# A nanobody against group-specific protein from Bacillus

Target, group-specific protein: MEHLEKVNRPQNLDEFIQQRCIVAIDKKIEAQLFYKACMKAFGLTKVSFIGTRTFYKNLKNMGLVLKKSNNNKIYIFGLTLK

Starting nanobody, numbered sequentially rather than by an antibody scheme: QVQLVESGGGLVQAGGSLRLSCAASGFTSDSSGSYWYRQAPGKEREWVAAIWGSGSAARYADSVKGRFTISRDNAKNTVYLQMNSLKPEDTAVYYCNVTSFRDLDSMDSYWGQGTQVTVSA

Every structure and binding outcome here is a model's prediction, not a measurement.

## Round 1: S31V

How does the binder take valine at position 31 of CDR1? The variant ranks lower and is dropped. S31 only grazes the target's V65 and K67, and with valine the model cannot place the binder reliably, so contacts offer no explanation.

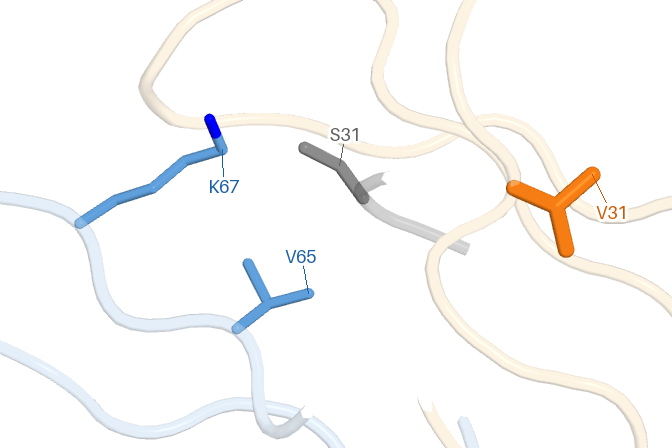
S31V overlaid on the earlier pose near target V65 and K67, with the old side chain gray, the new one orange and the target blue. Each close-up shows one of several predicted models, with close polar atoms joined by dashes; some don't hold up in repeat predictions, and the text doesn't count them.

## Round 2: W52S + T99G + L104Q

What follows from these mutations in CDR2 and CDR3? They are expected to reduce affinity, and are discarded. Originally W52 rests on the target's V23, G63, L64 and L79, T99 on its I25, and L104 on its S69 and Y75. The new pose is uncertain, but losing so much nonpolar surface is a plausible cause.

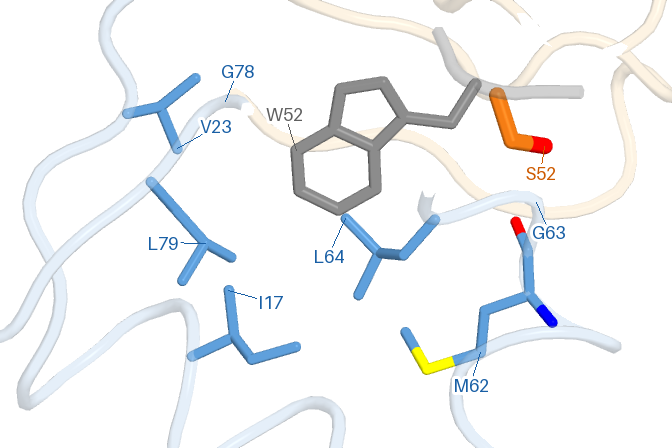
W52S overlaid on the earlier pose, near target V23, G63, L64 and L79.

## Round 3: A57I

What about isoleucine at position 57 of CDR2? The binder is less likely to bind, by the model, so alanine stays. A57 lies against the target's M62. Isoleucine branches close to the backbone and may fit awkwardly, though no dependable pose confirms this.

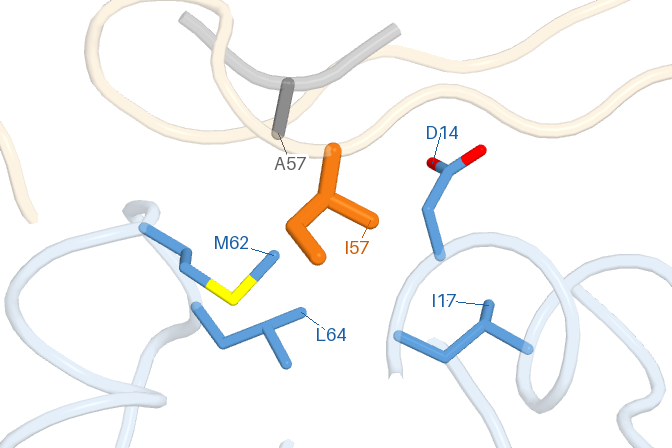
A57I with target D14, I17, M62 and L64.

## Round 4: A57Q + N97F + L104I

How does this trio compare with the starting design? It ranks lower and is set aside. The original residues meet the target at M62, at I25 and around Y75, respectively. The model settles on no clear arrangement for their replacements, leaving the cause open.

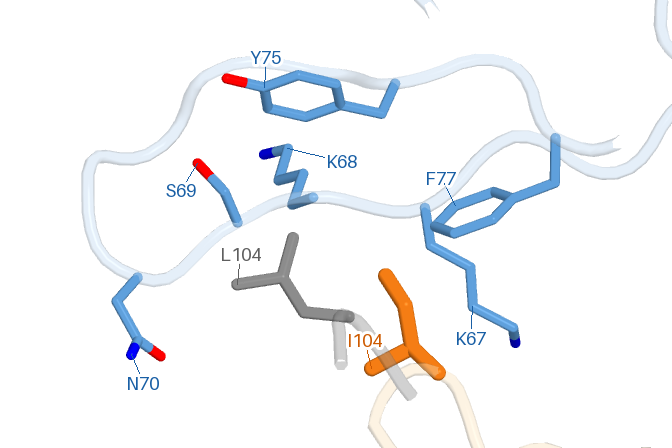
L104I overlaid on the earlier pose, near target S69, Y75 and F77.

## Round 5: G33Y

What happens when glycine in CDR1 becomes tyrosine? This is expected to enhance affinity greatly, giving a new best design so far. G33 has no steady contact, whereas Y33 lies against the target's L64, V65, F77 and G78 and hydrogen-bonds to the backbone of V65 and F77. The binder's W52 also reaches target I17. Tyrosine appears to fill unused space, covering a nonpolar patch while satisfying its backbone polar groups.

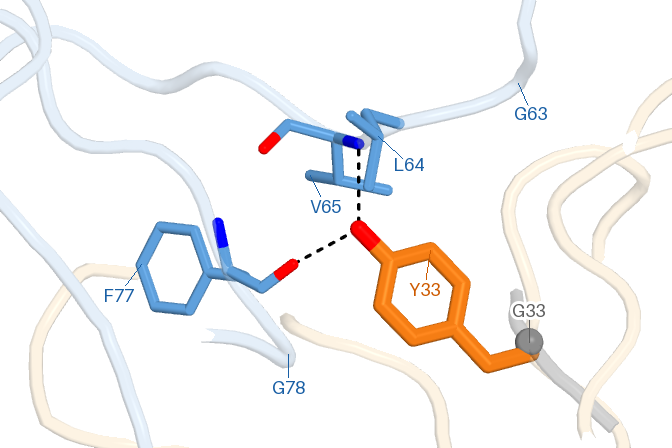
G33Y with target L64, V65, F77 and G78.

## Round 6: Y35R + F101Y + L104V

With Y33 in place, how do these mutations fare? They are predicted to destabilize the complex severely and are not kept. Y101 adds a hydrogen bond to the backbone of target I25, while V104 lacks leucine's backbone bond to target K28. R35 still touches I25, but the binder's Y37, W47 and A57 lose their holds on the target's I25, V23 and M62. A charge beside that greasy surface may be responsible, although it is not tested alone.

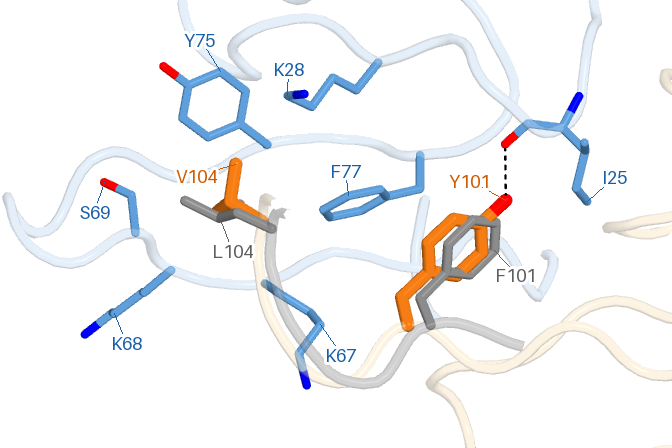
L104V and F101Y with target I25, K28, Y75 and F77.

## Round 7: W52F + A58T + F101Y

Where does this combination rank? It ranks higher and becomes the best design so far. F52 keeps the target's G63 and L64 but gives up tryptophan's reach to I17, V23 and L79, and position 58 still has no steady contact. Y101 retains the target's V65 and F77 while touching I25 and hydrogen-bonding to its backbone. That bond could help, but the credit belongs to the set.

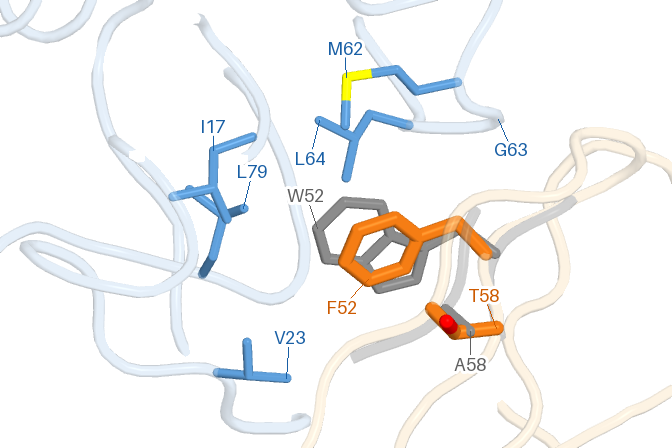
W52F and A58T with target I17, V23, G63 and L64.

## Round 8: Y33N + N97S + Y101F

What if the binder has asparagine at 33, serine at 97 and phenylalanine at 101? It is less likely to bind, by the model, and the mutations are dropped. N33 keeps only a bond to the backbone of target F77, S97 hardly reaches target I25, and F101 has no hydroxyl for the I25 backbone. Thinner contact at both patches probably explains the decline.

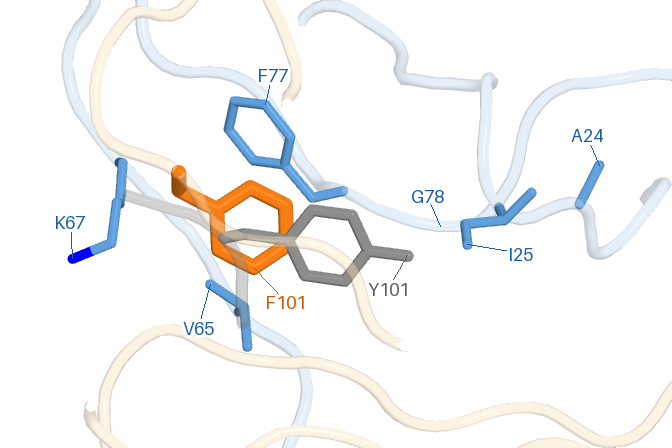
Y101F with target I25, V65, K67 and F77.

## Round 9: Y33W + Y35W + G55D

How do tryptophans in CDR1 and an aspartate in CDR2 perform? Together they are expected to reduce affinity and are rejected. W35 spreads from the target's I25 onto V23, A24 and G78, while D55 just brushes its N61. W33 bonds to the backbone of target G63 but loses V65 and F77, and the binder's G53 loses its own bond to G63. The larger rings may shift neighboring loops.

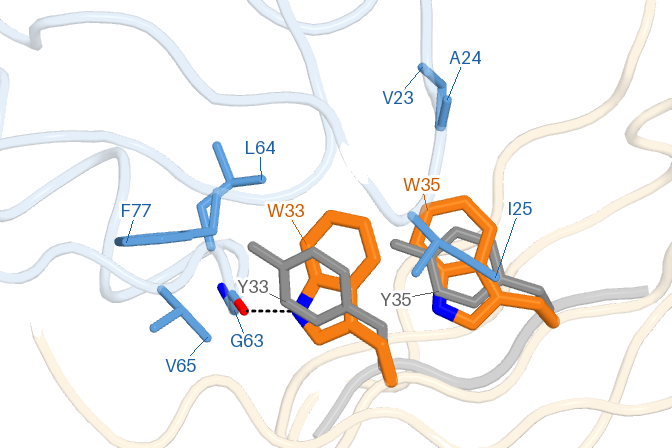
Y33W and Y35W with target V23, I25, G63, V65 and F77.

## Round 10: Y33L + R59T + D103M

What does the model make of these mutations? The ranking is essentially unchanged, so they are not adopted. L33 touches only target V65, T59 trades a salt bridge with target D14 for a hydrogen bond to Q18, and M103 stays peripheral. New contacts, including binder S31 with target K67 and binder Y35 with target V23, may compensate, but the contacts do not fully explain why losing Y33 is tolerated.

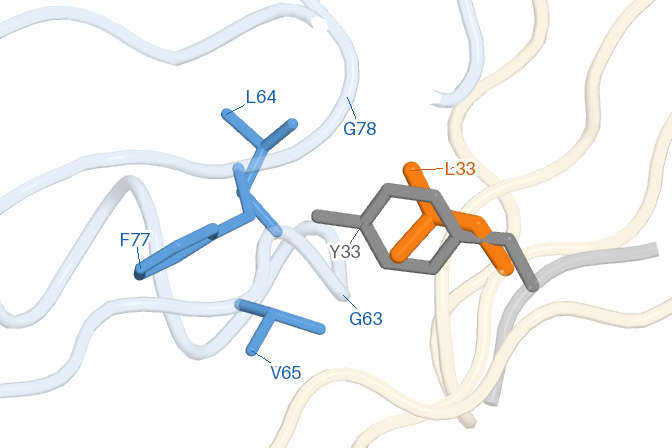
Y33L with target L64, V65, F77 and G78.

## Round 11: F52Y + G53Y + D103F

What do aromatic residues at 52, 53 and 103 do? Predicted affinity stays about level, and the best design so far stands. Y52 adds the target's M62 to G63 and L64, but Y53 forfeits glycine's backbone bond to G63, and F103 only skims target F77. Gains and losses seem to cancel.

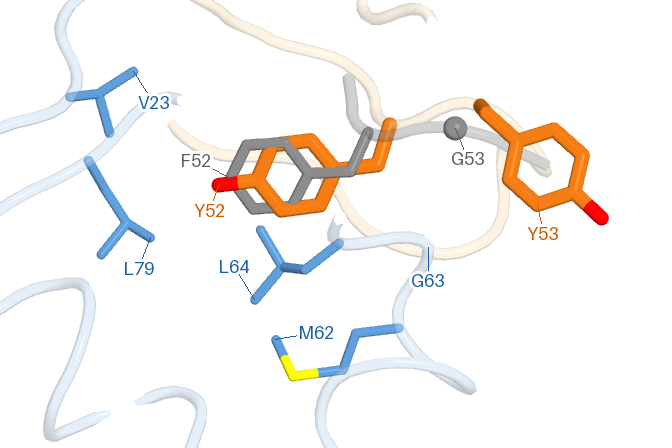
F52Y and G53Y with target M62, G63 and L64.

## Round 12: A57L

How does leucine fare at position 57? It ranks about the same and is not retained. L57 extends from the target's M62 to I17 and L64, but the binder's R59 loses its salt bridge with target D14, perhaps offsetting the added nonpolar contact.

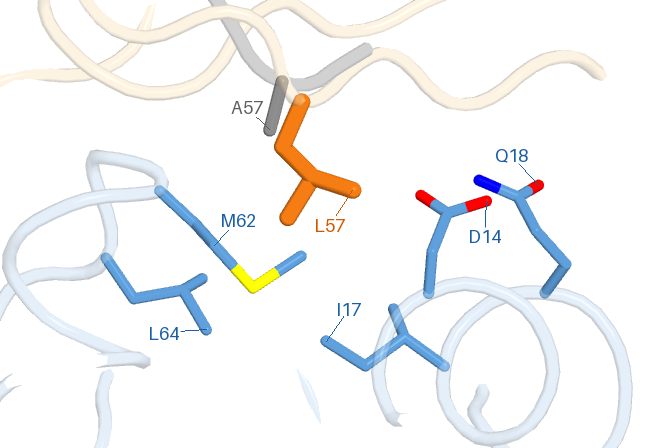
A57L with target D14, I17, M62 and L64.

## Round 13: A57L + D103S + L104V

What if that leucine comes with two CDR3 mutations? The set is predicted to stabilize the complex and becomes the best design so far. L57 again covers the target's I17, M62 and L64. V104 adds target F77 to the K28, S69 and Y75 that leucine touched, while S103 remains marginal. Since A57L alone is neutral, the gain seems to need one or both CDR3 mutations.

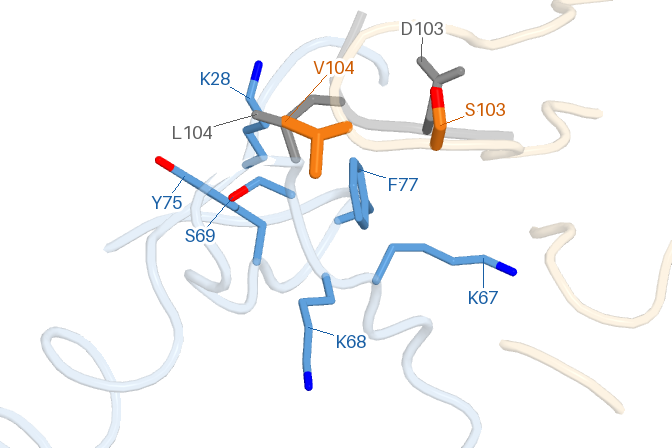
L104V and D103S with target K28, S69, Y75 and F77.

## Round 14: L57F + Y101V + S109Y

How does the updated binder respond to these mutations? It ranks far lower, so they are discarded. F57 reaches the target's D14 but leaves L64. V101 loses target I25 and its backbone bond, and the binder's T99 also lets go of I25. Y109 now touches I25 and binder D105 forms a salt bridge with target K28, apparently without making up the loss.

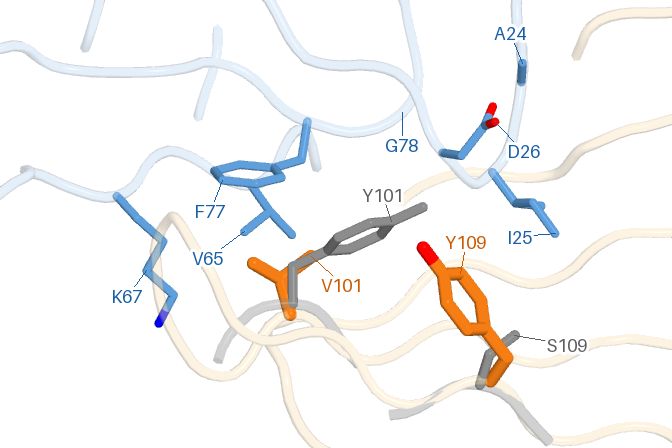
Y101V and S109Y with target I25, V65, K67 and F77.

## Round 15: A50G + F52I + L57V

What comes of smaller side chains across CDR2? The binder is much less likely to bind, by the model, and none is kept. G50 loses a faint contact with target V23, I52 still meets the target's V23 and L64, and V57 keeps I17 but not M62 or L64. Binder R59 also sits near the like-charged target K82. Looser packing and repulsion may both contribute.

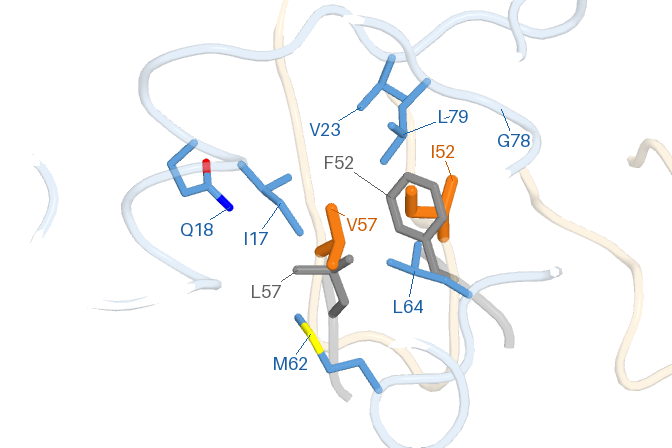
F52I and L57V with target I17, V23, M62 and L64.

## Round 16: S54T

Does threonine at position 54 of CDR2 matter? The ranking holds roughly steady, and serine stays. Neither residue has lasting contact with the target, so the extra methyl group presumably has nothing to act on.

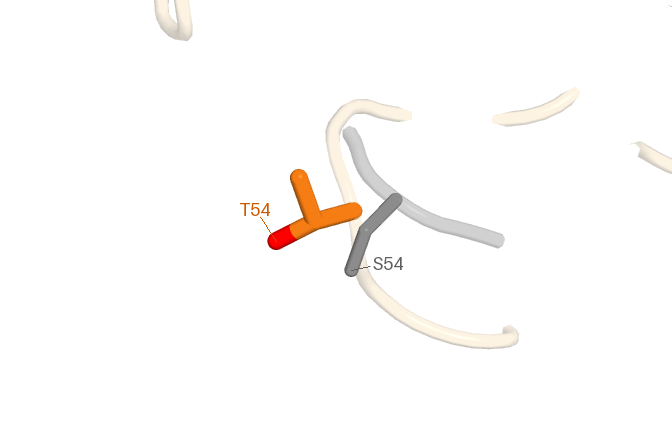
S54T, with no target residue close enough to draw.

## Round 17: Y33L + A50E + S103L

What is the effect of leucines at 33 and 103 with glutamate at 50? They are expected to reduce affinity sharply and are dropped. No trustworthy pose emerges. Y33L removes the ring covering the target's V65 and F77, yet round 10 tolerated it, along with a large residue at 103. Suspicion therefore falls on E50, which puts a charge near the target's nonpolar V23.

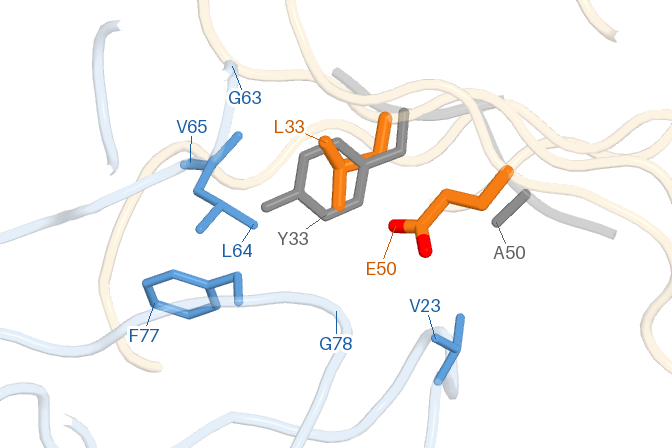
Y33L and A50E with target V23, L64, V65 and F77.

## Round 18: S31A + Y35W + L57R

Where do these mutations leave the binder? Predicted affinity is little changed, so they are not carried forward. A31 loses serine's hydrogen bond to target K67, and W35 adds the target's A24 and G78. R57 gives up the target's I17 and L64 for a salt bridge with D14. The exchanges appear to balance.

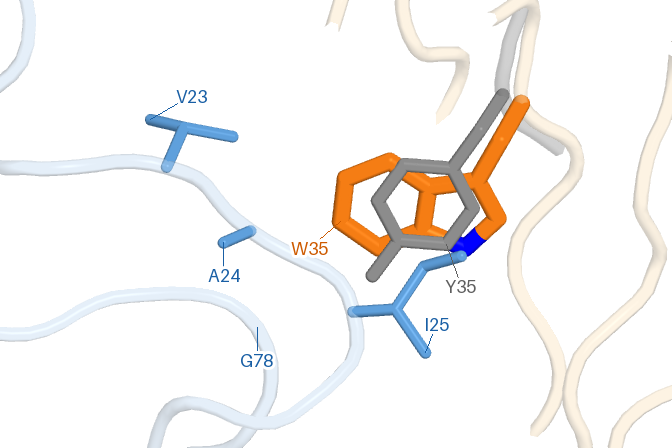
Y35W with target V23, A24, I25 and G78.

## What this target wants from a binder

The overall best comes from round 13, carries G33Y + W52F + A57L + A58T + F101Y + D103S + L104V, and ranks far higher than the start, with a confidently predicted interface.

Final sequence: QVQLVESGGGLVQAGGSLRLSCAASGFTSDSSYSYWYRQAPGKEREWVAAIFGSGSLTRYADSVKGRFTISRDNAKNTVYLQMNSLKPEDTAVYYCNVTSYRSVDSMDSYWGQGTQVTVSA

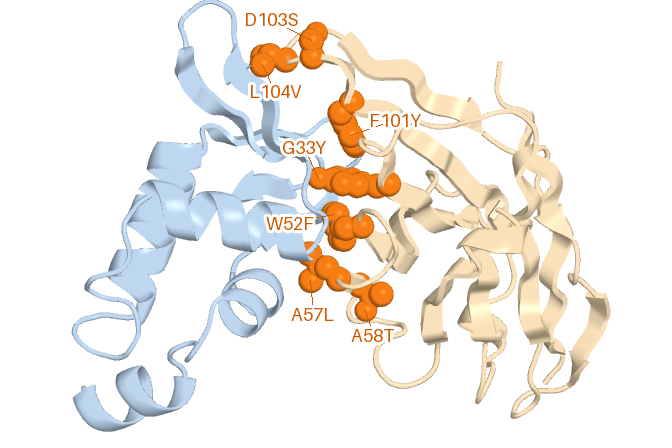
The final complex, with the target pale blue, the binder pale orange and side chains that differ from the start as orange spheres.

The predictions favor covering the target's nonpolar strands and loops while hydrogen-bonding to their backbone. Tyrosine at binder position 33 does both around target V65 and F77, and is the only mutation shown to help alone. Target I25 is enclosed by the binder's Y35, Y37, N97, T99, Y101, M107 and W111, with tyrosine at 101 also bonding to its backbone.

Elsewhere on the binder, the predictions favor an aromatic residue at 52 against target L64 and a compact nonpolar one at 104 beside target Y75. Position 57 accepts alanine, leucine or arginine beside target M62, while 54 and 103 appear permissive.

Valine at 31 and isoleucine at 57 each rank lower on their own. Charges at 35 or 50, nonaromatic residues at 52 and loss of tyrosine at 101 also look unfavorable, though that evidence comes only from combined mutations.